Our target is a cupin domain-containing protein from an Acidobacteriota bacterium, possibly just one domain of the full protein. The site is a patch of beta strands and the loops beside them, where aromatic and aliphatic side chains lie among charged ones.

Here is the target's sequence: MGPIRWEEIPREKIAEGVERQVIWGEKGTLARFFFAKGLHVAPHKHEAEQHTYVLEGRMRISAAGRDFELCAGEVLVIPTWIEHEVWFLEDCVVLDFFSPPREDWKEGRQAYLKGA

And here is the starting binder, a two-helix miniprotein of 76 residues: SPEDELLARLIQRARRLAARISELDDRLYDLAPLAEAGDGEAAREFARTLKEHAKVVAESFKTNAKVREIFERQRQ

The two are predicted to dock like this:
């Protein structure tokens, strides 16, 4: 164990306008995403509870029948299996923490983004 | 309001286009190894699927831009 620098983590292009860096823990997955302005992430859900922390930009999240606008410095916690949909109103840098780990990301199939 | 009704229709369209893109991505993923292995029919289907994917992505981008414009207008 030891400190990890984001500069050491590969930036993986997931889709047009989406890049992701991933750090794997035993109990969770920490991801830093780069989303281009104007992207839409369709409604999706997953087992992992998600803490979405906006580092830069502005986004709109629809979840549990409610709409939330998040800006830099704000966090939304999306409970396990809650469907959510995302609209990126500006270029965004987002830190997502998932628990349990996002094992579905290890399957290798490229999909339209499901991680926001 | 008329704007709210338009927004709802555009969001529904955006969701449908995203679902179609996902379907096309899955198809491309399935076809790619067959086409690479020299299956001529798979290679032709891959090319056709790639063209449809590009078309749907373009429509998705236009739809998403309209949704964003409404979100920004209503924020004011």
């Amino acid at each position: 164990m030891g400190p990890i620098r984001w500069e050491e983590i590969p930036r993986e292009k997931i889709a047009e306008g989406v890049e992701r860096q991933v750090i794997w823990g035993e109990k969770g997955t920490l991801a830093r995403f780069f989303f281009a302005k104007g992207l839409h992430v369709a409604p999706h859900k997953h087992e992992a509870e998600q803490h979405t922390y906006v580092l830069e930009g502005r986004m709109r999240i629809s979840a549990a029948g409610r709409d939330f606008e998040l800006c830099a410095g704000e966090v939304l916690v999306i409970p396990t299996w809650i469907e959510h949909e995302v609209w990126f109103l500006e270029d965004c840098v987002v830190l997502d923490f998932f628990s349990p780990p996002r094992e579905d990301w290890k399957e290798g199939r490229q999909a339209y983004l499901k991680g926001a | 309001s008329p704007e709210d009704e338009l927004l709802a229709r555009l969001i529904q369209r955006a969701r449908r286009l995203a679902a179609r893109i996902s379907e096309l991505d899955d198809r491309l993923y399935d076809l790619a190894p067959l086409a690479e292995a020299g299956d001529g029919e798979a290679a032709r289907e891959f090319a056709r699927t790639l063209k449809e994917h590009a078309k749907v992505v373009a429509e998705s981008f236009k739809t998403n831009a309209k949704v964003r414009e409404i979100f920004e207008r209503q924020r004011q």

None of these binders has been made or tested, so every structure and binding effect is a prediction.

In the starting model, the binder's Ile11, Ala14, Asn64, Val67 and Phe71 gather around the target's Trp87. Salt bridges run from binder to target: Arg15 to Glu85, Asp26 and Asp30 to Arg109, Glu72 to Arg58, and Arg75 to Glu69. At each step, a script swaps one or more binder residues in the running best, and we compare the two.

## Step 1: Ala35Val

We begin with Ala35Val in the first helix, which is predicted to weaken binding greatly. Ala35 has no lasting contact with the target, yet the variant cannot be placed with confidence. Valine is a poorer helix former than alanine, but the contacts offer no explanation. We keep the starting design.

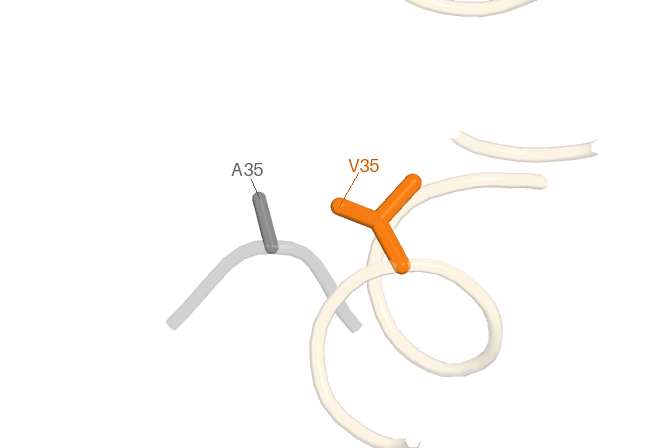
Ala35Val, with the old side chain gray and the new one orange; target residues, blue in these close-ups, are too distant to appear. Dashes in these pictures mark polar contacts in a single prediction; the discussion ignores those that don't recur across predictions.

## Step 2: Asp30Gln, Asn64Lys, Val67Pro

Together, Asp30Gln, Asn64Lys and Val67Pro are strongly disfavored by the calculation. Asp30 pairs with the target's Arg109, Asn64 lies against its His40 and Trp87, and Val67 also touches Trp87. No reliable bound model emerges. Proline within a helix is a natural suspect, since it lacks the backbone NH that helical hydrogen bonding needs, but we cannot separate the three swaps.

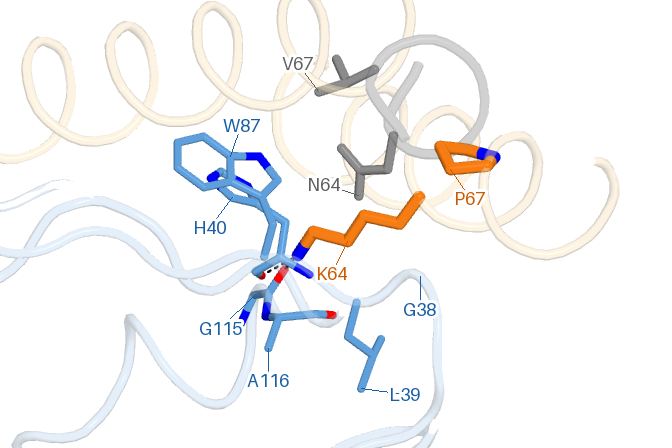
Asn64Lys and Val67Pro near the target's Gly38, Leu39, His40 and Trp87.

## Step 3: Val67Asp

Val67Asp, in the second helix, is predicted to bind far worse. Valine offers a nonpolar surface to the target's Trp87, and with aspartate the binder's position becomes uncertain. The likely problem is the cost of stripping water from a carboxylate to set it against an aromatic ring.

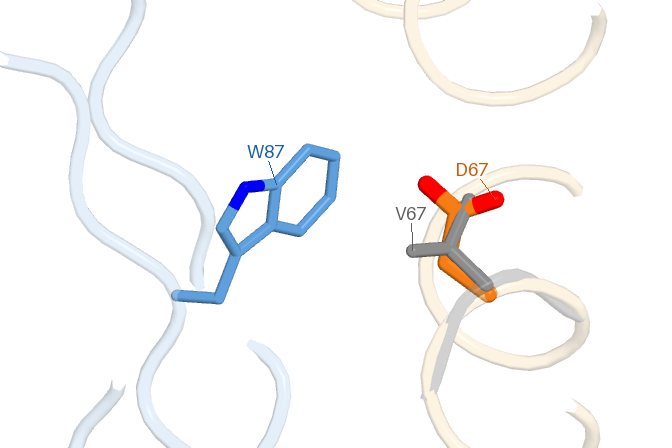
Val67Asp laid onto the earlier design's pose, beside the target's Trp87.

## Step 4: Phe71Tyr

One helical turn along, Phe71Tyr is predicted to be highly deleterious. Phe71 nestles against the target's Arg60, Trp87 and Leu89. Tyrosine adds only a hydroxyl, yet no dependable complex is found. Perhaps that group has no room, or no hydrogen-bonding partner.

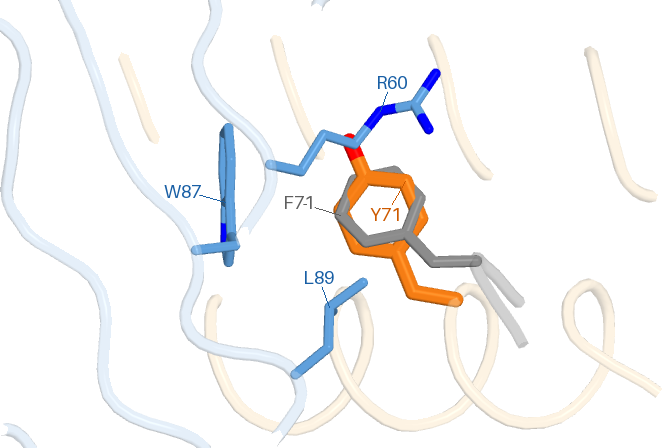
Phe71Tyr among the target's Arg60, Trp87 and Leu89.

## Step 5: Ala35Val, His53Lys, Arg68Ile

The combination of Ala35Val, His53Lys and Arg68Ile is predicted to strengthen binding greatly, and all three enter the running best.

Neither position 35 nor 53 touches the target steadily, before or after. Arg68 rests on the target's Lys37, Gly38 and Leu89, bringing two positive charges together. Isoleucine keeps the Gly38 and Leu89 contacts without that repulsion. The binder's Asn64 also gains a hydrogen bond to the backbone of the target's Gly38, and its Tyr29 reaches the target's Gly108.

Charge relief is an appealing explanation, but Arg68Ile is not isolated here. And notice that Ala35Val, so costly alone, is accommodated in this company.

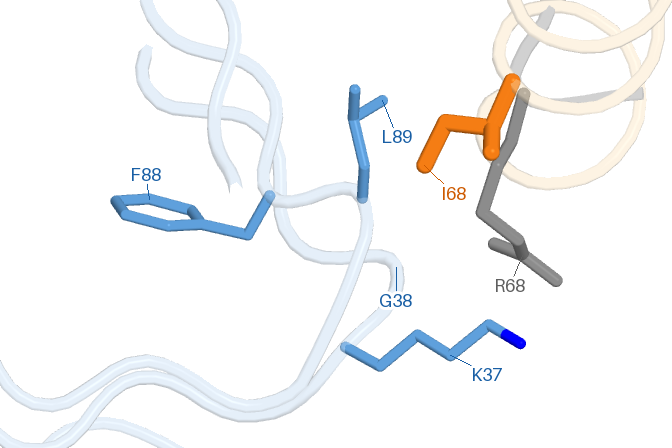
Arg68Ile beside the target's Lys37, Gly38, Phe88 and Leu89.

## Step 6: Glu5Arg

Near the binder's N-terminus, Glu5Arg is predicted to be neutral. Neither side chain engages the target, which probably explains why reversing the charge matters so little. Glu5 stays.

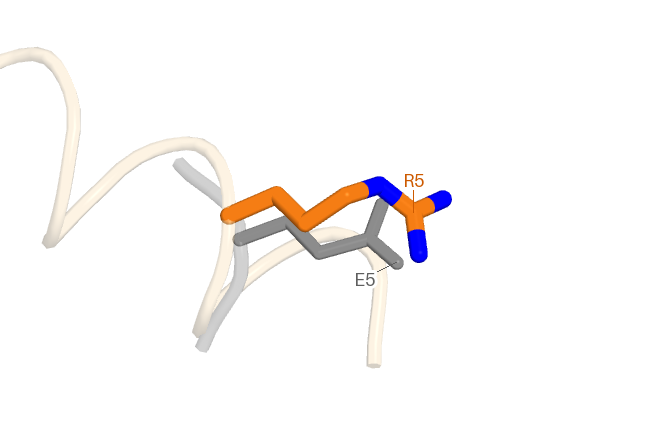
Glu5Arg, with no target residue near enough to draw.

## Step 7: Ala14Met, Arg15Lys, Asn64Leu

With Ala14Met, Arg15Lys and Asn64Leu, the binder is predicted to bind much more weakly. In the running best, Ala14 and Asn64 touch the target's Trp87, while Arg15 lies against its Pro43 and pairs with its Glu85. The variant has no trustworthy placement. Methionine might crowd the tryptophan, lysine has less reach than arginine, and leucine's side chain cannot hydrogen-bond to the target's Gly38. Any of these could contribute.

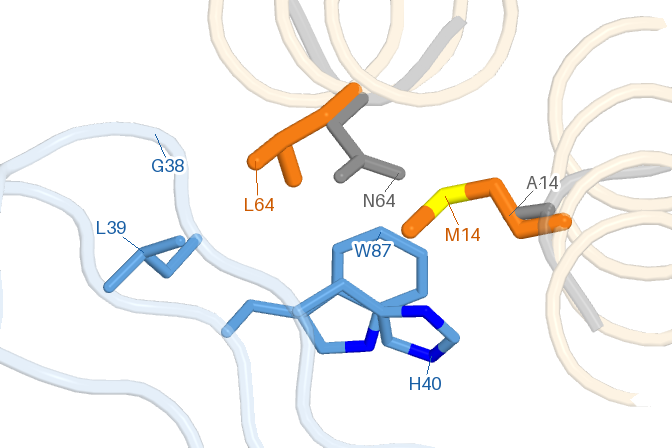
Asn64Leu and Ala14Met laid onto the earlier design's pose, near the target's Gly38, Leu39, His40 and Trp87.

## Step 8: Ile68His

Ile68His is predicted to weaken binding. Histidine keeps the contact with the target's Leu89 and even hydrogen-bonds to its backbone, but it leaves Gly38 for Lys37. A new hydrogen bond must repay the loss of bonds to water, and here it seems not to compensate for isoleucine's nonpolar fit. We keep Ile68.

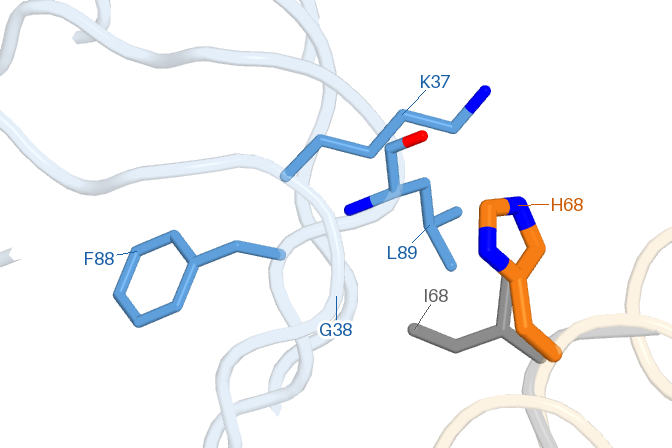
Ile68His with the target's Lys37, Gly38, Phe88 and Leu89.

## Step 9: Ile68His, Glu72Leu, Arg75Phe

Combining Ile68His with Glu72Leu and Arg75Phe is heavily disfavored by the calculation. The binder gives up the side chains that form salt bridges to the target's Arg58 and Glu69, and its docking becomes unreliable. Histidine alone is less damaging, which suggests that at least one of the hydrophobic replacements suits this charged patch poorly.

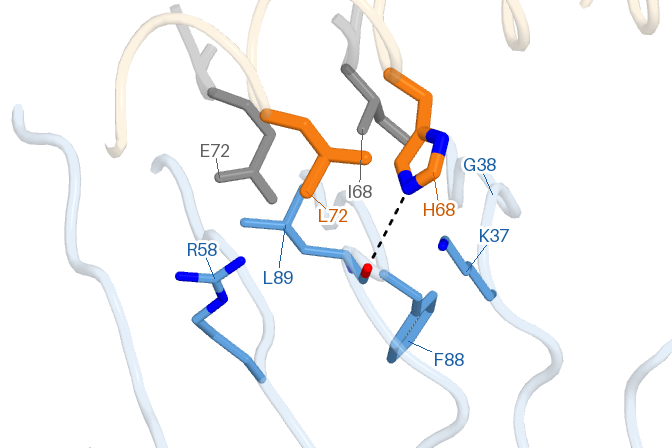
Ile68His and Glu72Leu near the target's Lys37, Gly38, Arg58 and Leu89.

## Step 10: Leu50Glu

Leu50Glu, in the second helix, is predicted to bind better, and we carry it forward. Neither residue makes a persistent contact with the target. The gains come elsewhere: the binder's Ala14, Ala18 and Phe61 now meet the target's His40, Tyr112 and Gly38, respectively. Glutamate may subtly alter how the helices sit, though the contacts do not show how.

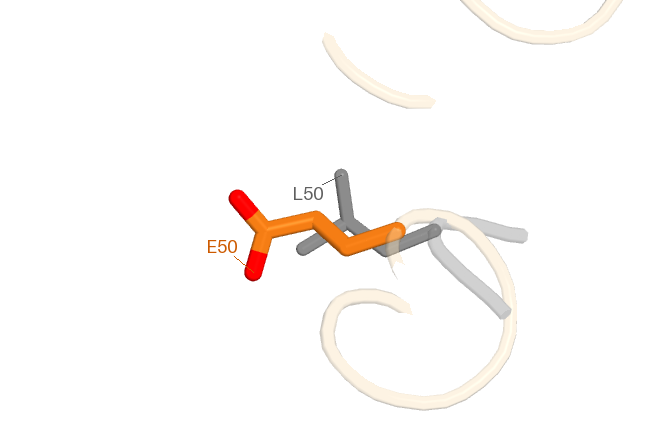
Leu50Glu, with no target residue within drawing distance.

## Step 11: Tyr29Phe

Tyr29Phe is predicted to leave binding about the same. Both rings lie against Gly108 and Arg109 in a target loop, so the hydroxyl appears dispensable. The running best retains tyrosine.

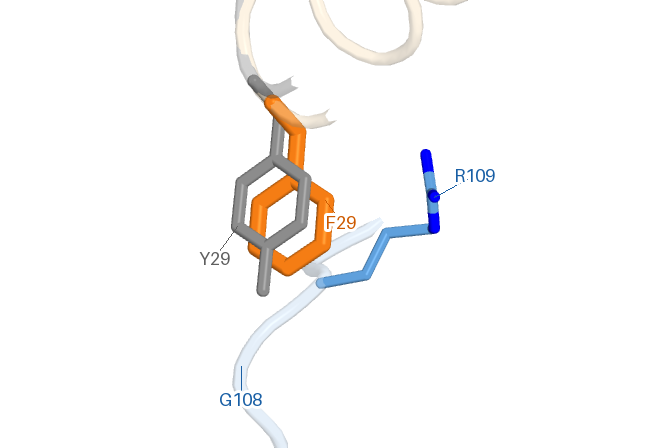
Tyr29Phe against the target's Gly108 and Arg109.

## Step 12: Tyr29Leu

At the same position, Tyr29Leu is predicted to be neutral. Leucine loses the target's Gly108 but still touches its Arg109. Apparently an aliphatic side chain serves here about as well as a ring. Again, Tyr29 stays.

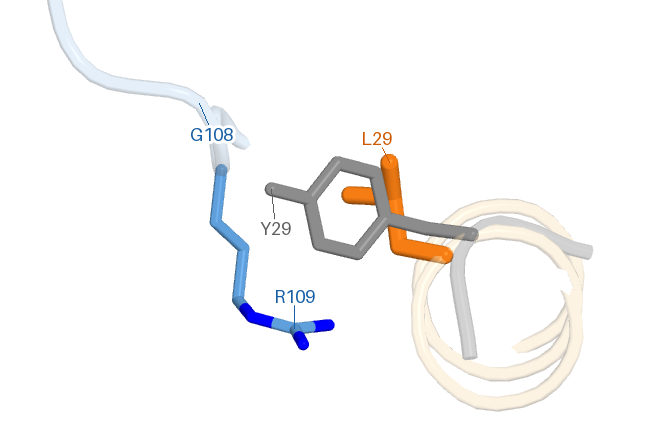
Tyr29Leu next to the target's Gly108 and Arg109.

## Step 13: Arg15Glu, Asp26Ala, Phe61Glu

Arg15Glu, Asp26Ala and Phe61Glu together are predicted to bind worse. Glu15 still touches the target's Pro43, but faces its Glu85 with like charge where there was a salt bridge. Ala26 only grazes the target's Arg109, losing both a salt bridge and a backbone hydrogen bond. Glu61 abandons the phenylalanine's contacts with the target's Gly38 and Leu39.

The binder's Ala14, Ala18 and Val57 lose contacts too. With so much changing, we cannot apportion the blame, and we keep none of these swaps.

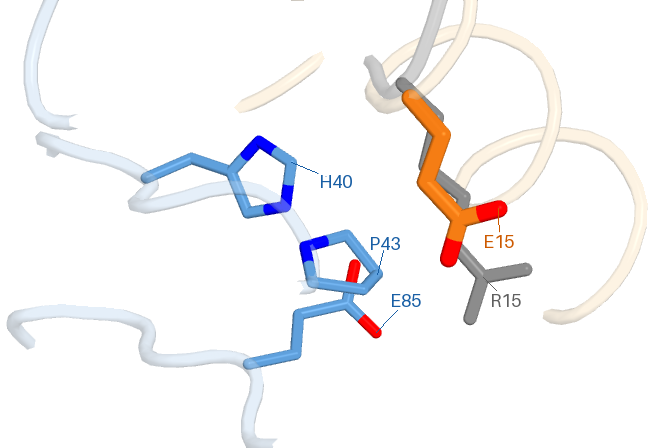
Arg15Glu near the target's His40, Pro43 and Glu85.

## Step 14: Ala18Val

The calculation neither favors nor disfavors Ala18Val. Valine keeps the contact with the target's Tyr112 and adds its Ala42, while the binder's Ala14 slips away from the target's His40. Gain and loss may cancel. We stay with alanine.

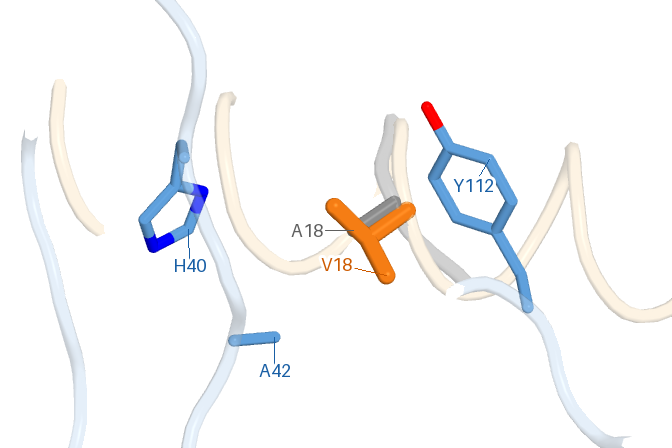
Ala18Val beside the target's His40, Ala42 and Tyr112.

## Step 15: Val67Lys

Val67Lys is predicted to weaken binding severely. Lysine still touches the target's Trp87, and the binder's Asn64, Ile68 and Phe71 even gain contacts. In the first helix, however, Arg15 leaves the target's Pro43, and Ala18 and Ile21 leave its Tyr112. Since aspartate also fares badly here, we can infer that this position prefers a compact nonpolar side chain to either charge.

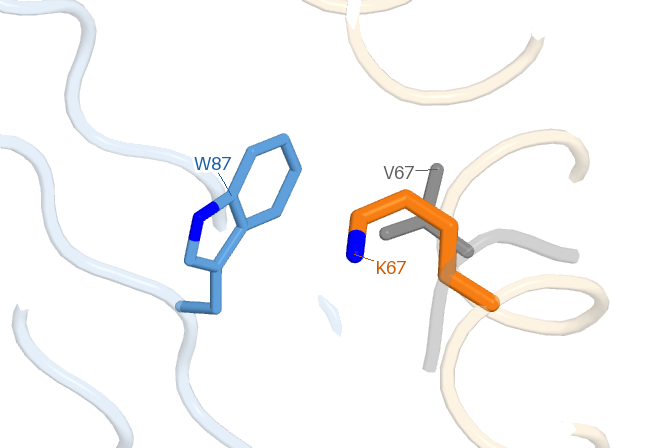
Val67Lys against the target's Trp87.

## Step 16: Ile21Leu

For Ile21Leu, the prediction is essentially unchanged binding. Either isomer offers a nonpolar surface to the target's Tyr112, and the binder's Ala18 loses its contact with that ring at no evident cost. Ile21 remains.

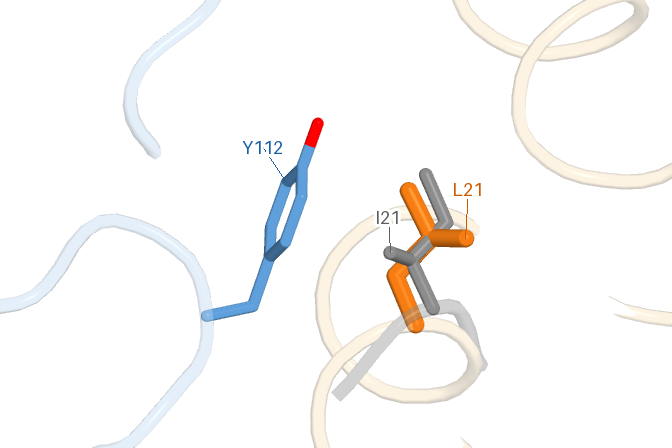
Ile21Leu beside the target's Tyr112.

## Step 17: Ala18Leu, Asp26Glu, Phe61Met

Taken together, Ala18Leu, Asp26Glu and Phe61Met are predicted to be deleterious. Leu18 extends beyond the target's Tyr112 to its His40, Val41 and Ala42. Glu26 preserves the salt bridge to the target's Arg109 but loses the backbone hydrogen bond, and Met61 still covers the target's Gly38 and Leu39.

Meanwhile, the binder's Ala14, Tyr29 and Val57 lose the target's His40, Gly108 and Glu16, respectively. The bulkier leucine might push its neighbors away, but no swap is isolated. The running best stands.

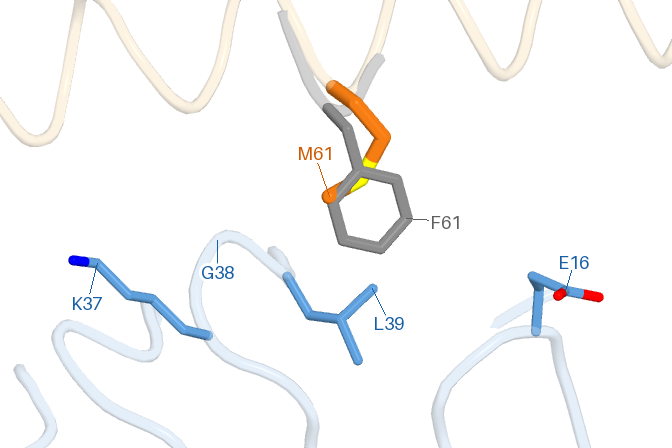
Phe61Met near the target's Glu16, Lys37, Gly38 and Leu39.

## Step 18: Asp30Tyr

Asp30Tyr is predicted to bind about equally well. Tyrosine gives up the salt bridge to the target's Arg109 and finds no stable contact, while the binder's Ala18 and Ile21 leave the target's Tyr112. But Arg109 finds other partners, a hydrogen bond with the binder's Ser22 and a salt bridge with its Asp25, which may compensate. We keep Asp30.

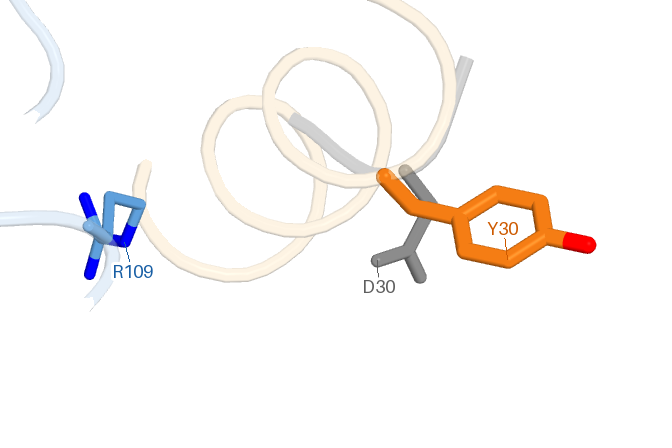
Asp30Tyr and the target's Arg109.

## Step 19: Asp25Tyr

Asp25Tyr is predicted to have a neutral effect. Aspartate only brushes the target's Tyr112, whereas tyrosine rests on the target's Ala15 and hydrogen-bonds to the backbone of its Glu16. The binder's Lys53 also pairs with Glu16, while its Ala18 loses Tyr112. The added contacts bring no net computed benefit, so Asp25 stays.

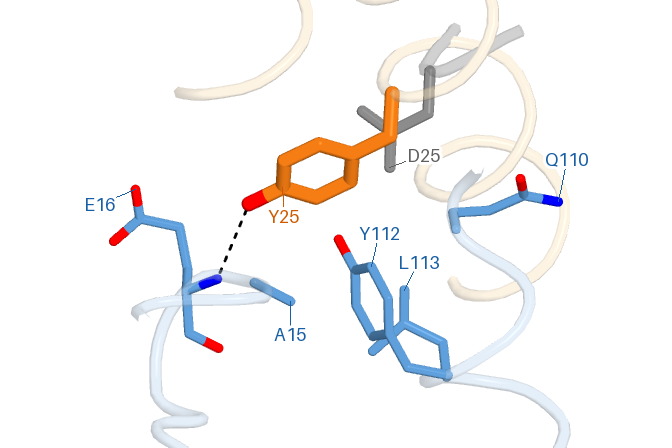
Asp25Tyr among the target's Ala15, Glu16, Gln110, Tyr112 and Leu113.

## What the predictions favor

The overall best is the design from step 10, carrying Ala35Val, Leu50Glu, His53Lys and Arg68Ile. It is predicted to bind far more tightly than the start, with a confidently modelled interface.

Here is its sequence: SPEDELLARLIQRARRLAARISELDDRLYDLAPLVEAGDGEAAREFARTEKEKAKVVAESFKTNAKVIEIFERQRQ

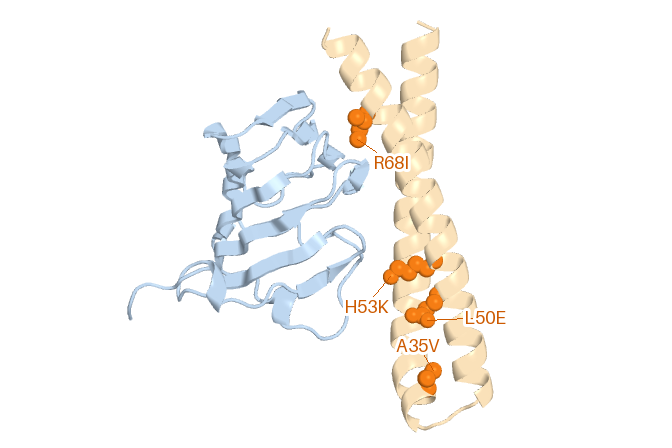
The final complex, with the target pale blue, the binder pale orange and side chains that differ from the start as orange spheres.

The predictions favor a close, mostly nonpolar fit around the target's Trp87, supplied by the binder's Ile11, Ala14, Val67 and Phe71. Beside it, they favor isoleucine at binder position 68, against the target's Gly38 and Leu89. The best design also keeps Asn64 hydrogen-bonded to the target's backbone, and Phe61 over the target's Gly38 and Leu39.

Around that center, the favored designs match charges, with the binder's Arg15, Asp26, Glu72 and Arg75 facing the target's Glu85, Arg109, Arg58 and Glu69, although these are only ever swapped in groups. Binder positions 18, 21, 25, 29 and 30 tolerate the single swaps tried, and position 50 prefers glutamate to leucine without touching the target.

What the predictions tell us to avoid in the binder is a charge at position 67, a hydroxyl on the ring at 71, histidine at 68 and, more tentatively, a positive charge beside the target's Lys37.